The target is isoleucine–tRNA ligase from Eubacteriales, possibly a single domain of it: MVLGPEDVLVSTGKADGFVAATDNDTIVVLDTKLTPELIDEGFVRELISKVQTMRKEAGFEVSDHIALSYDGSAKIEEIFSRFGDEILSETLGETLTKGAVGYTKDWDVNKESVTLGVEKR

The starting binder is a nanobody, numbered sequentially along its chain: QVQLQESGGGLVQPGGSLRLSCAASGDISNIYSSGWYRQSPGKQRELVATITRGGVPIHVYSVKGRFTISRENAKNAWYLQMNSLKPEDTGVYYCHAYISRESESWGQGTQVTVSS

The two are predicted to dock like this:
Amino acid sequence: MVLGPEDVLVSTGKADGFVAATDNDTIVVLDTKLTPELIDEGFVRELISKVQTMRKEAGFEVSDHIALSYDGSAKIEEIFSRFGDEILSETLGETLTKGAVGYTKDWDVNKESVTLGVEKR
Amino acid sequence: QVQLQESGGGLVQPGGSLRLSCAASGDISNIYSSGWYRQSPGKQRELVATITRGGVPIHVYSVKGRFTISRENAKNAWYLQMNSLKPEDTGVYYCHAYISRESESWGQGTQVTVSS
Repeated sequence: MVLGPEDVLVSTGKADGFVAATDNDTIVVLDTKLTPELIDEGFVRELISKVQTMRKEAGFEVSDHIALSYDGSAKIEEIFSRFGDEILSETLGETLTKGAVGYTKDWDVNKESVTLGVEKR
Repeated sequence: QVQLQESGGGLVQPGGSLRLSCAASGDISNIYSSGWYRQSPGKQRELVATITRGGVPIHVYSVKGRFTISRENAKNAWYLQMNSLKPEDTGVYYCHAYISRESESWGQGTQVTVSS
């Protein structure tokens, strides 16, 4: 993971869900609570990461397009229904199907069980 | 609250076609997803197809290539074109939408029966 300057935070922790940092006369308070949007982003990033790993394990080339498939919990279903566009774009996926086929693997993504499948196109 | 109403179900012979329609009572241009589920006798309700917010269709493997989902935001409607129907496609078909992060909406269901 490559961090930019905006990704580096100074923390001195204080109250539940908040952290505070000080630099001489300045105090910065950061809300560390996970919002629904941040939770969804976490699922999307993890799923993309797992698919990228599976592409490598299956011996696909970097430029290969894939058919992506899945089975999982209700949360996994929701994530694919809402964010399937981004997941496909980031993994060179051409299609998205429920019903894992091809090279398949079981994963635990943020406490949700999911089986992903990839097929080279 | 967005209300959903299915139409287009019926009895059809194997190999035949049906087109289901879902009419929504309000604007669907900003909903999270719109789709179709079905429930066969003795089974749990399962996804058939859905369209993501960005317009990507997702089909369950068993209907891939036979069913096509589409959406018309201007008409507050989406459709399921079902071709090459098989007896195992028999069931009650429900339209469904994720309306907001915390809410979803379901239709009342329309019966599809595939039988000689």

The site combines a helical face, including the target's Glu78, Ser81, Arg82 and Asp85, with strands carrying Tyr70, Leu96 and Lys98. The nanobody's CDR1 and CDR3 meet the helices, while CDR2 and nearby framework residues also reach the strands. Every structure and binding effect here comes from computation, not experiment.

We begin in CDR3 with tyrosine 98 to leucine. The tyrosine rests against the target's Glu78. This candidate scores far below the starting design and has no reliable modelled pose. Leucine may lack the reach and broad aromatic face that the contact needs.

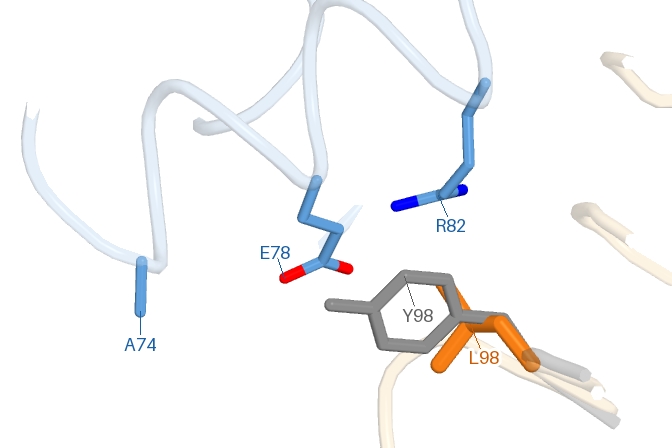
Tyrosine 98 to leucine, overlaid on the earlier pose near Glu78 and Arg82, with the old side chain gray, the new one orange and target residues blue. Throughout, dashed lines are the polar contacts of just the one model drawn; the discussion ignores those that don't recur across predictions.

The next candidate combines tyrosine 98 to histidine with two CDR2 mutations, isoleucine 51 to leucine and arginine 53 to leucine. Tyr98 meets the target's Glu78, Arg53 grazes its Asp85, and Ile51 has no consistent contact. Predicted affinity decreases sharply, and the placement becomes uncertain. We cannot divide the blame among the three.

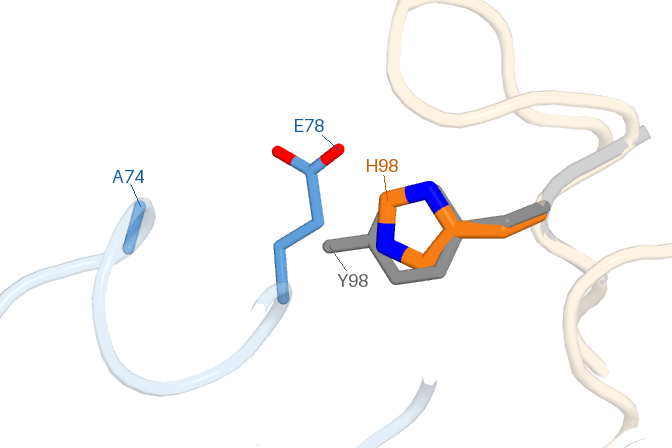
Tyrosine 98 to histidine, overlaid on the earlier pose near the target's Ala74 and Glu78.

In CDR1, we take tyrosine 32 to asparagine, replacing a ring that lies against the target's Arg82. This is a far poorer predicted binder, with no dependable pose. A small amide probably cannot replace the flat surface that tyrosine offers an arginine.

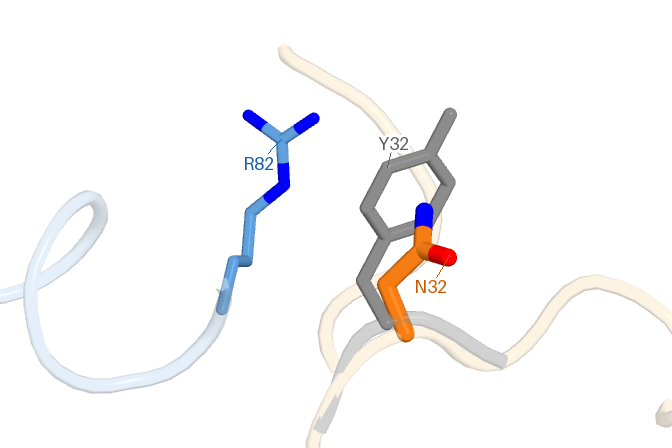
Tyrosine 32 to asparagine, overlaid on the earlier pose beside the target's Arg82.

Next door is serine 33 to glutamine, where the serine touches the target's Ser81. The candidate is predicted to bind much more weakly, and its position is unresolved. There may be too little room against the helix for a longer side chain.

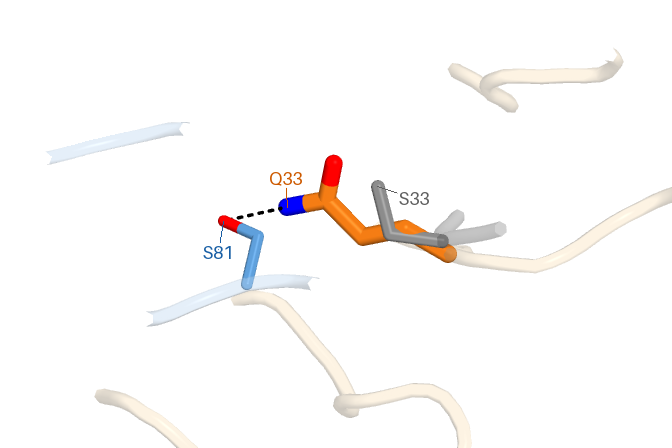
Serine 33 to glutamine, beside the target's Ser81.

Now consider tyrosine 32 to glycine, which removes the side chain facing the target's Arg82. We expect a much weaker binder, and no convincing complex emerges. Losing the ring is again a likely cause, and glycine may also loosen the loop.

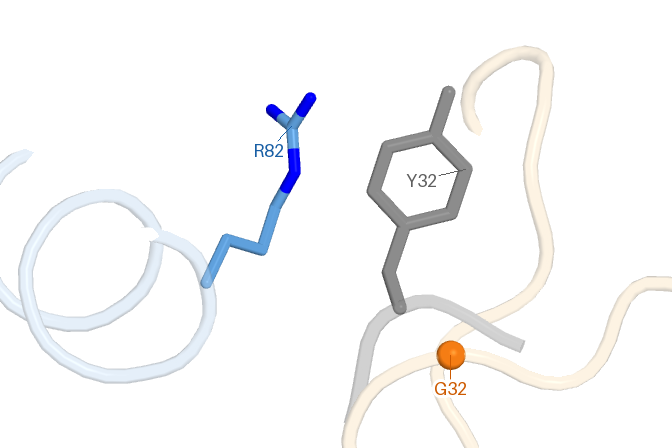
Tyrosine 32 to glycine, overlaid on the earlier pose beside the target's Arg82.

Three mutations come together next: proline 57 to threonine, isoleucine 58 to valine and tyrosine 98 to phenylalanine. On the target, the proline brushes Leu96, the isoleucine sits against Tyr70 and Leu96, and the tyrosine meets Glu78. The combination scores far below the working design, still our starting sequence. No trustworthy pose results. A shortened hydrophobic side chain or a missing hydroxyl could matter, but neither is isolated.

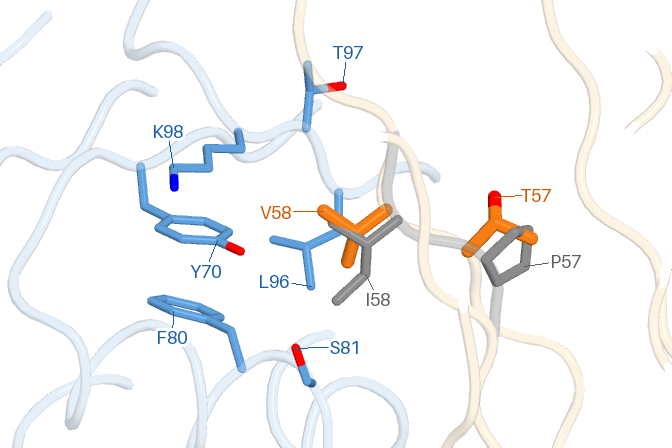
Isoleucine 58 to valine and proline 57 to threonine, near the target's Tyr70, Phe80, Leu96 and Lys98.

On its own, isoleucine 58 to alanine trims the CDR2 side chain that contacts the target's Tyr70 and Leu96. Predicted affinity decreases steeply, leaving the binding mode in doubt. A methyl group is probably too small to cover this hydrophobic patch.

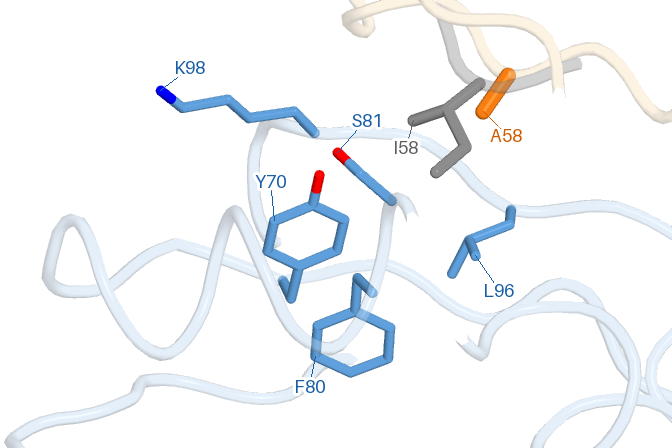
Isoleucine 58 to alanine, overlaid on the earlier pose near the target's Tyr70, Phe80 and Leu96.

Then come threonine 52 to isoleucine, valine 56 to phenylalanine and tyrosine 98 to aspartate. In CDR2, Thr52 hydrogen-bonds to the target's Asp85, and Val56 skims its Asp85 and Leu88; Tyr98 lies on its Glu78. The result is a far poorer predicted binder without a settled pose. Greasy bulk beside Asp85 and a negative charge beside Glu78 are both plausible, inseparable causes.

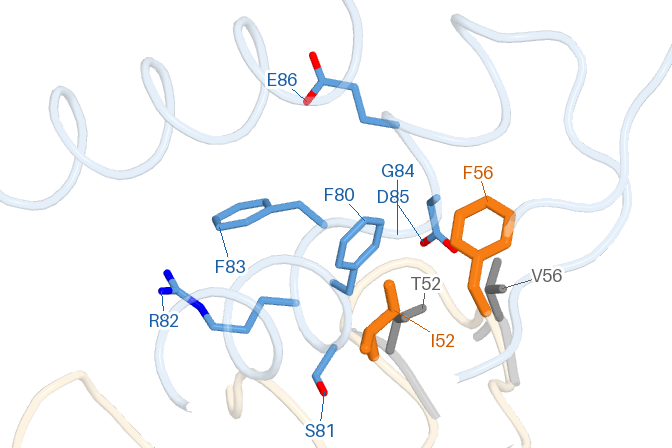
Threonine 52 to isoleucine and valine 56 to phenylalanine, overlaid on the earlier pose near the target's Ser81, Gly84 and Asp85.

Another candidate joins serine 33 to asparagine, isoleucine 58 to methionine and tyrosine 98 to arginine. The original residues touch, respectively, the target's Ser81, its Tyr70 and Leu96, and its Glu78. This one is expected to be a much weaker binder, and it cannot be placed reliably. Arginine could in principle pair with Glu78, but any such benefit is hidden here.

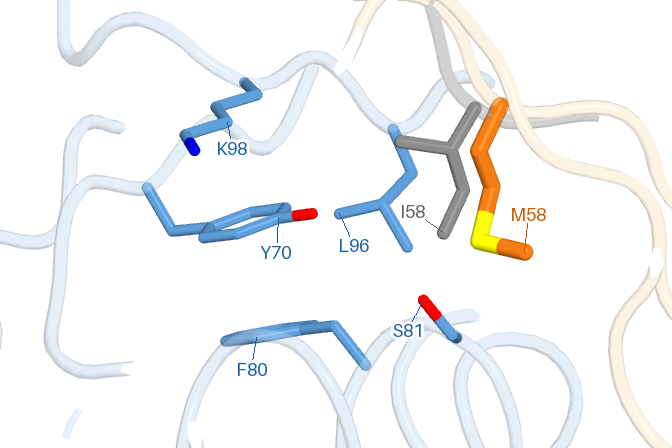
Isoleucine 58 to methionine, overlaid on the earlier pose near the target's Tyr70, Phe80 and Leu96.

With serine 33 to phenylalanine, we revisit the contact with the target's Ser81. The candidate scores far below the working design and yields no credible pose. Both larger residues tried singly here fare badly, one polar and one aromatic, which suggests a limit on size.

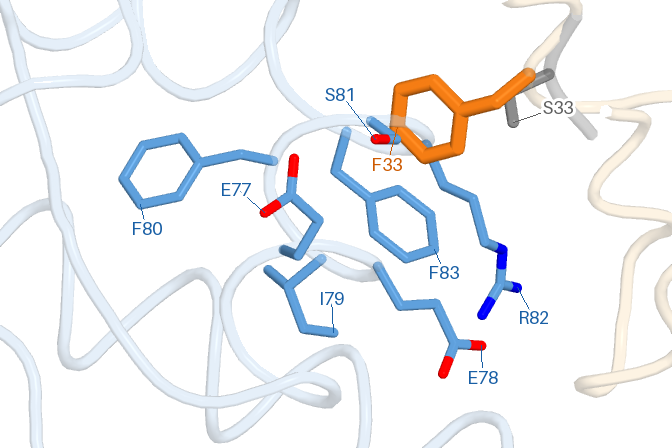
Serine 33 to phenylalanine, beside the target's helix from Glu77 to Phe83.

Back in CDR2, we try valine 56 to serine. The valine makes only glancing contact with the target's Asp85 and Leu88. Predicted affinity increases, and this becomes the working design. Ser56 hydrogen-bonds to Asp85, so the likely gain is a small polar partner for a carboxylate that valine could not satisfy.

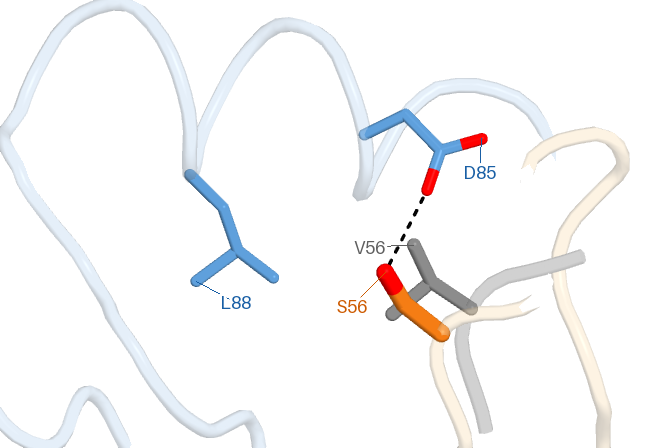
Valine 56 to serine, near the target's Asp85 and Leu88.

On that background comes threonine 52 to alanine. The threonine both hydrogen-bonds to the target's Asp85 and rests against it. The candidate is predicted to bind far more weakly, with an uncertain pose. In this setting, the loop may depend on that threonine for its hold on Asp85.

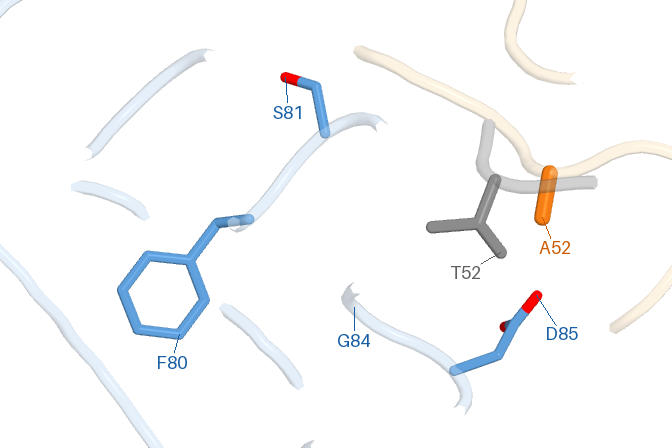
Threonine 52 to alanine, overlaid on the earlier pose near the target's Ser81, Gly84 and Asp85.

We next take arginine 53 to leucine alone, at a position that only grazes the target's Asp85. This is a much poorer predicted binder, again lacking a firm placement. So light a contact does not explain the loss, though the positive charge may help near an acidic surface.

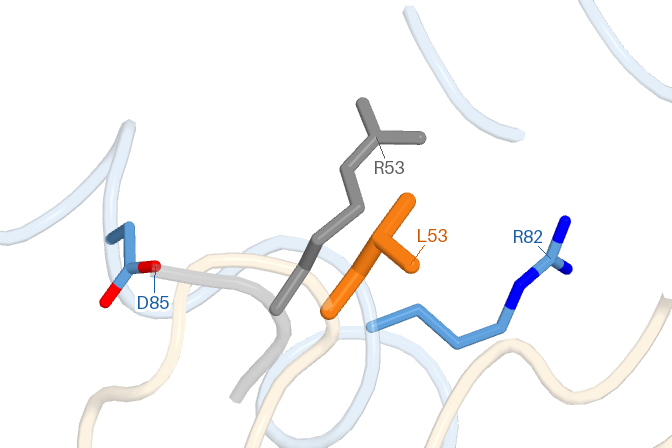
Arginine 53 to leucine, near the target's Arg82 and Asp85.

Now we try tyrosine 32 to threonine. In the working design, the ring touches the target's Phe83 as well as Arg82. Predicted affinity decreases greatly, and no dependable complex forms. Asparagine, glycine and threonine all lack the large ring, which is probably what this position needs.

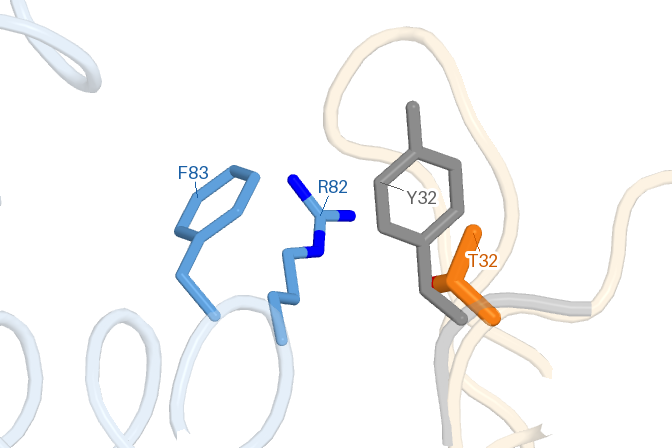
Tyrosine 32 to threonine, overlaid on the earlier pose near the target's Arg82 and Phe83.

Proline 57 to tryptophan alters a CDR2 residue in faint contact with the target's Leu96. The candidate scores far below the working design, and its pose is doubtful. The contacts offer no explanation; perhaps the loop cannot accommodate such bulk.

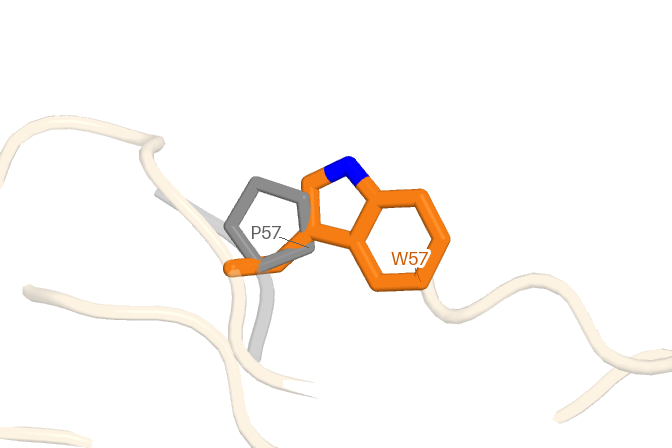
Proline 57 to tryptophan, with no target residue close enough to be drawn.

Next we combine threonine 52 to alanine, isoleucine 58 to leucine and, in CDR3, glutamate 102 to aspartate. On the target, Thr52 bonds to Asp85, Ile58 now touches Tyr70, Phe80 and Leu96, and Glu102 brushes Pro36 and Arg82. The candidate is predicted to bind more tightly, so all three mutations enter the working design.

Ala52 only skims the target's Ser81 and Asp85, Leu58 keeps the same hydrophobic partners, and Asp102 grazes just Pro36. Elsewhere, the binder's Ser56 adds a backbone hydrogen bond and closer contact with Asp85, and its His59 gains a backbone bond with the target's Leu96. A subtly reseated CDR2 may explain why alanine, so costly alone, is tolerated here. No single mutation can take the credit.

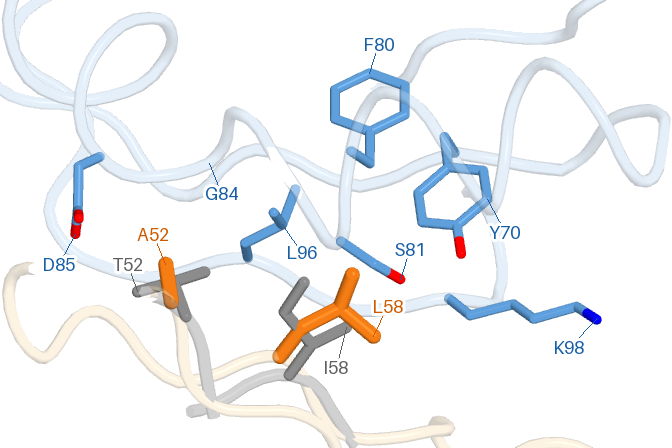
Isoleucine 58 to leucine and threonine 52 to alanine, near the target's Tyr70, Phe80, Asp85 and Leu96.

From there we try proline 57 to threonine by itself, where the proline lightly touches the target's Leu96. We expect a stronger binder, and the mutation is kept. Thr57 is just as peripheral, but the binder's Ser56 gains a hydrogen bond to the backbone of the target's Asp85, and its Leu58 reaches the target's Lys98. Releasing proline's constraint with a modest side chain may let the neighbors settle. The same mutation appeared in an earlier, poorly scoring trio, so context matters.

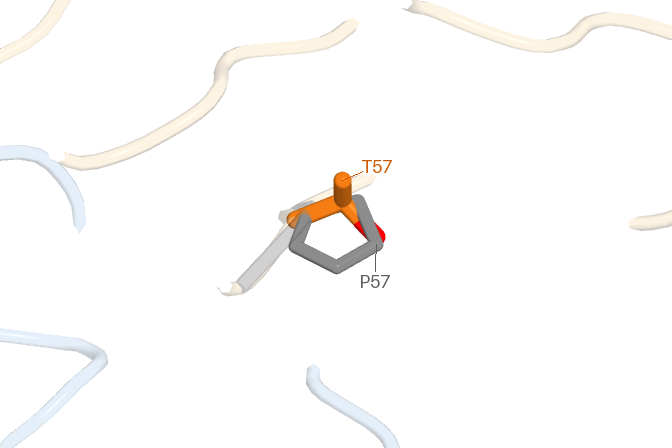
Proline 57 to threonine, with no target residue close enough to be drawn.

This is the best design overall, a far better predicted binder than the start, with a confidently modelled interface. It carries Ala52, Ser56, Thr57, Leu58 and Asp102: QVQLQESGGGLVQPGGSLRLSCAASGDISNIYSSGWYRQSPGKQRELVATIARGGSTLHVYSVKGRFTISRENAKNAWYLQMNSLKPEDTGVYYCHAYISRDSESWGQGTQVTVSS

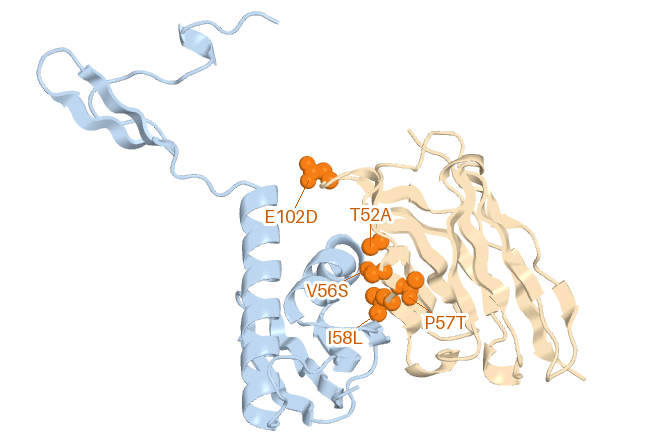
The final complex, with the target pale blue, the binder pale orange and side chains that differ from the start as orange spheres.

So what does this target want? The predictions favor hydrogen-bond donors around its Asp85, supplied by the binder's Ser56 and the backbones of Gly54 and Gly55. They favor a substantial aliphatic side chain at binder position 58, covering the target's Tyr70, Phe80 and Leu96. Beside it, the binder's His59 and Tyr61 bond backbone to backbone with the target's strand. On the helices, the predictions favor keeping Tyr32 against the target's Arg82 and Phe83, and Tyr98 against its Glu78, Ser81 and Arg82. The binder's Arg101, never varied, forms a salt bridge with the target's Glu37.

In the binder, the predictions argue against shrinking either of those tyrosines, enlarging Ser33, cutting position 58 to alanine, replacing Arg53 with leucine, or putting tryptophan at 57, where threonine is preferred. They support alanine at 52 only together with its companion mutations.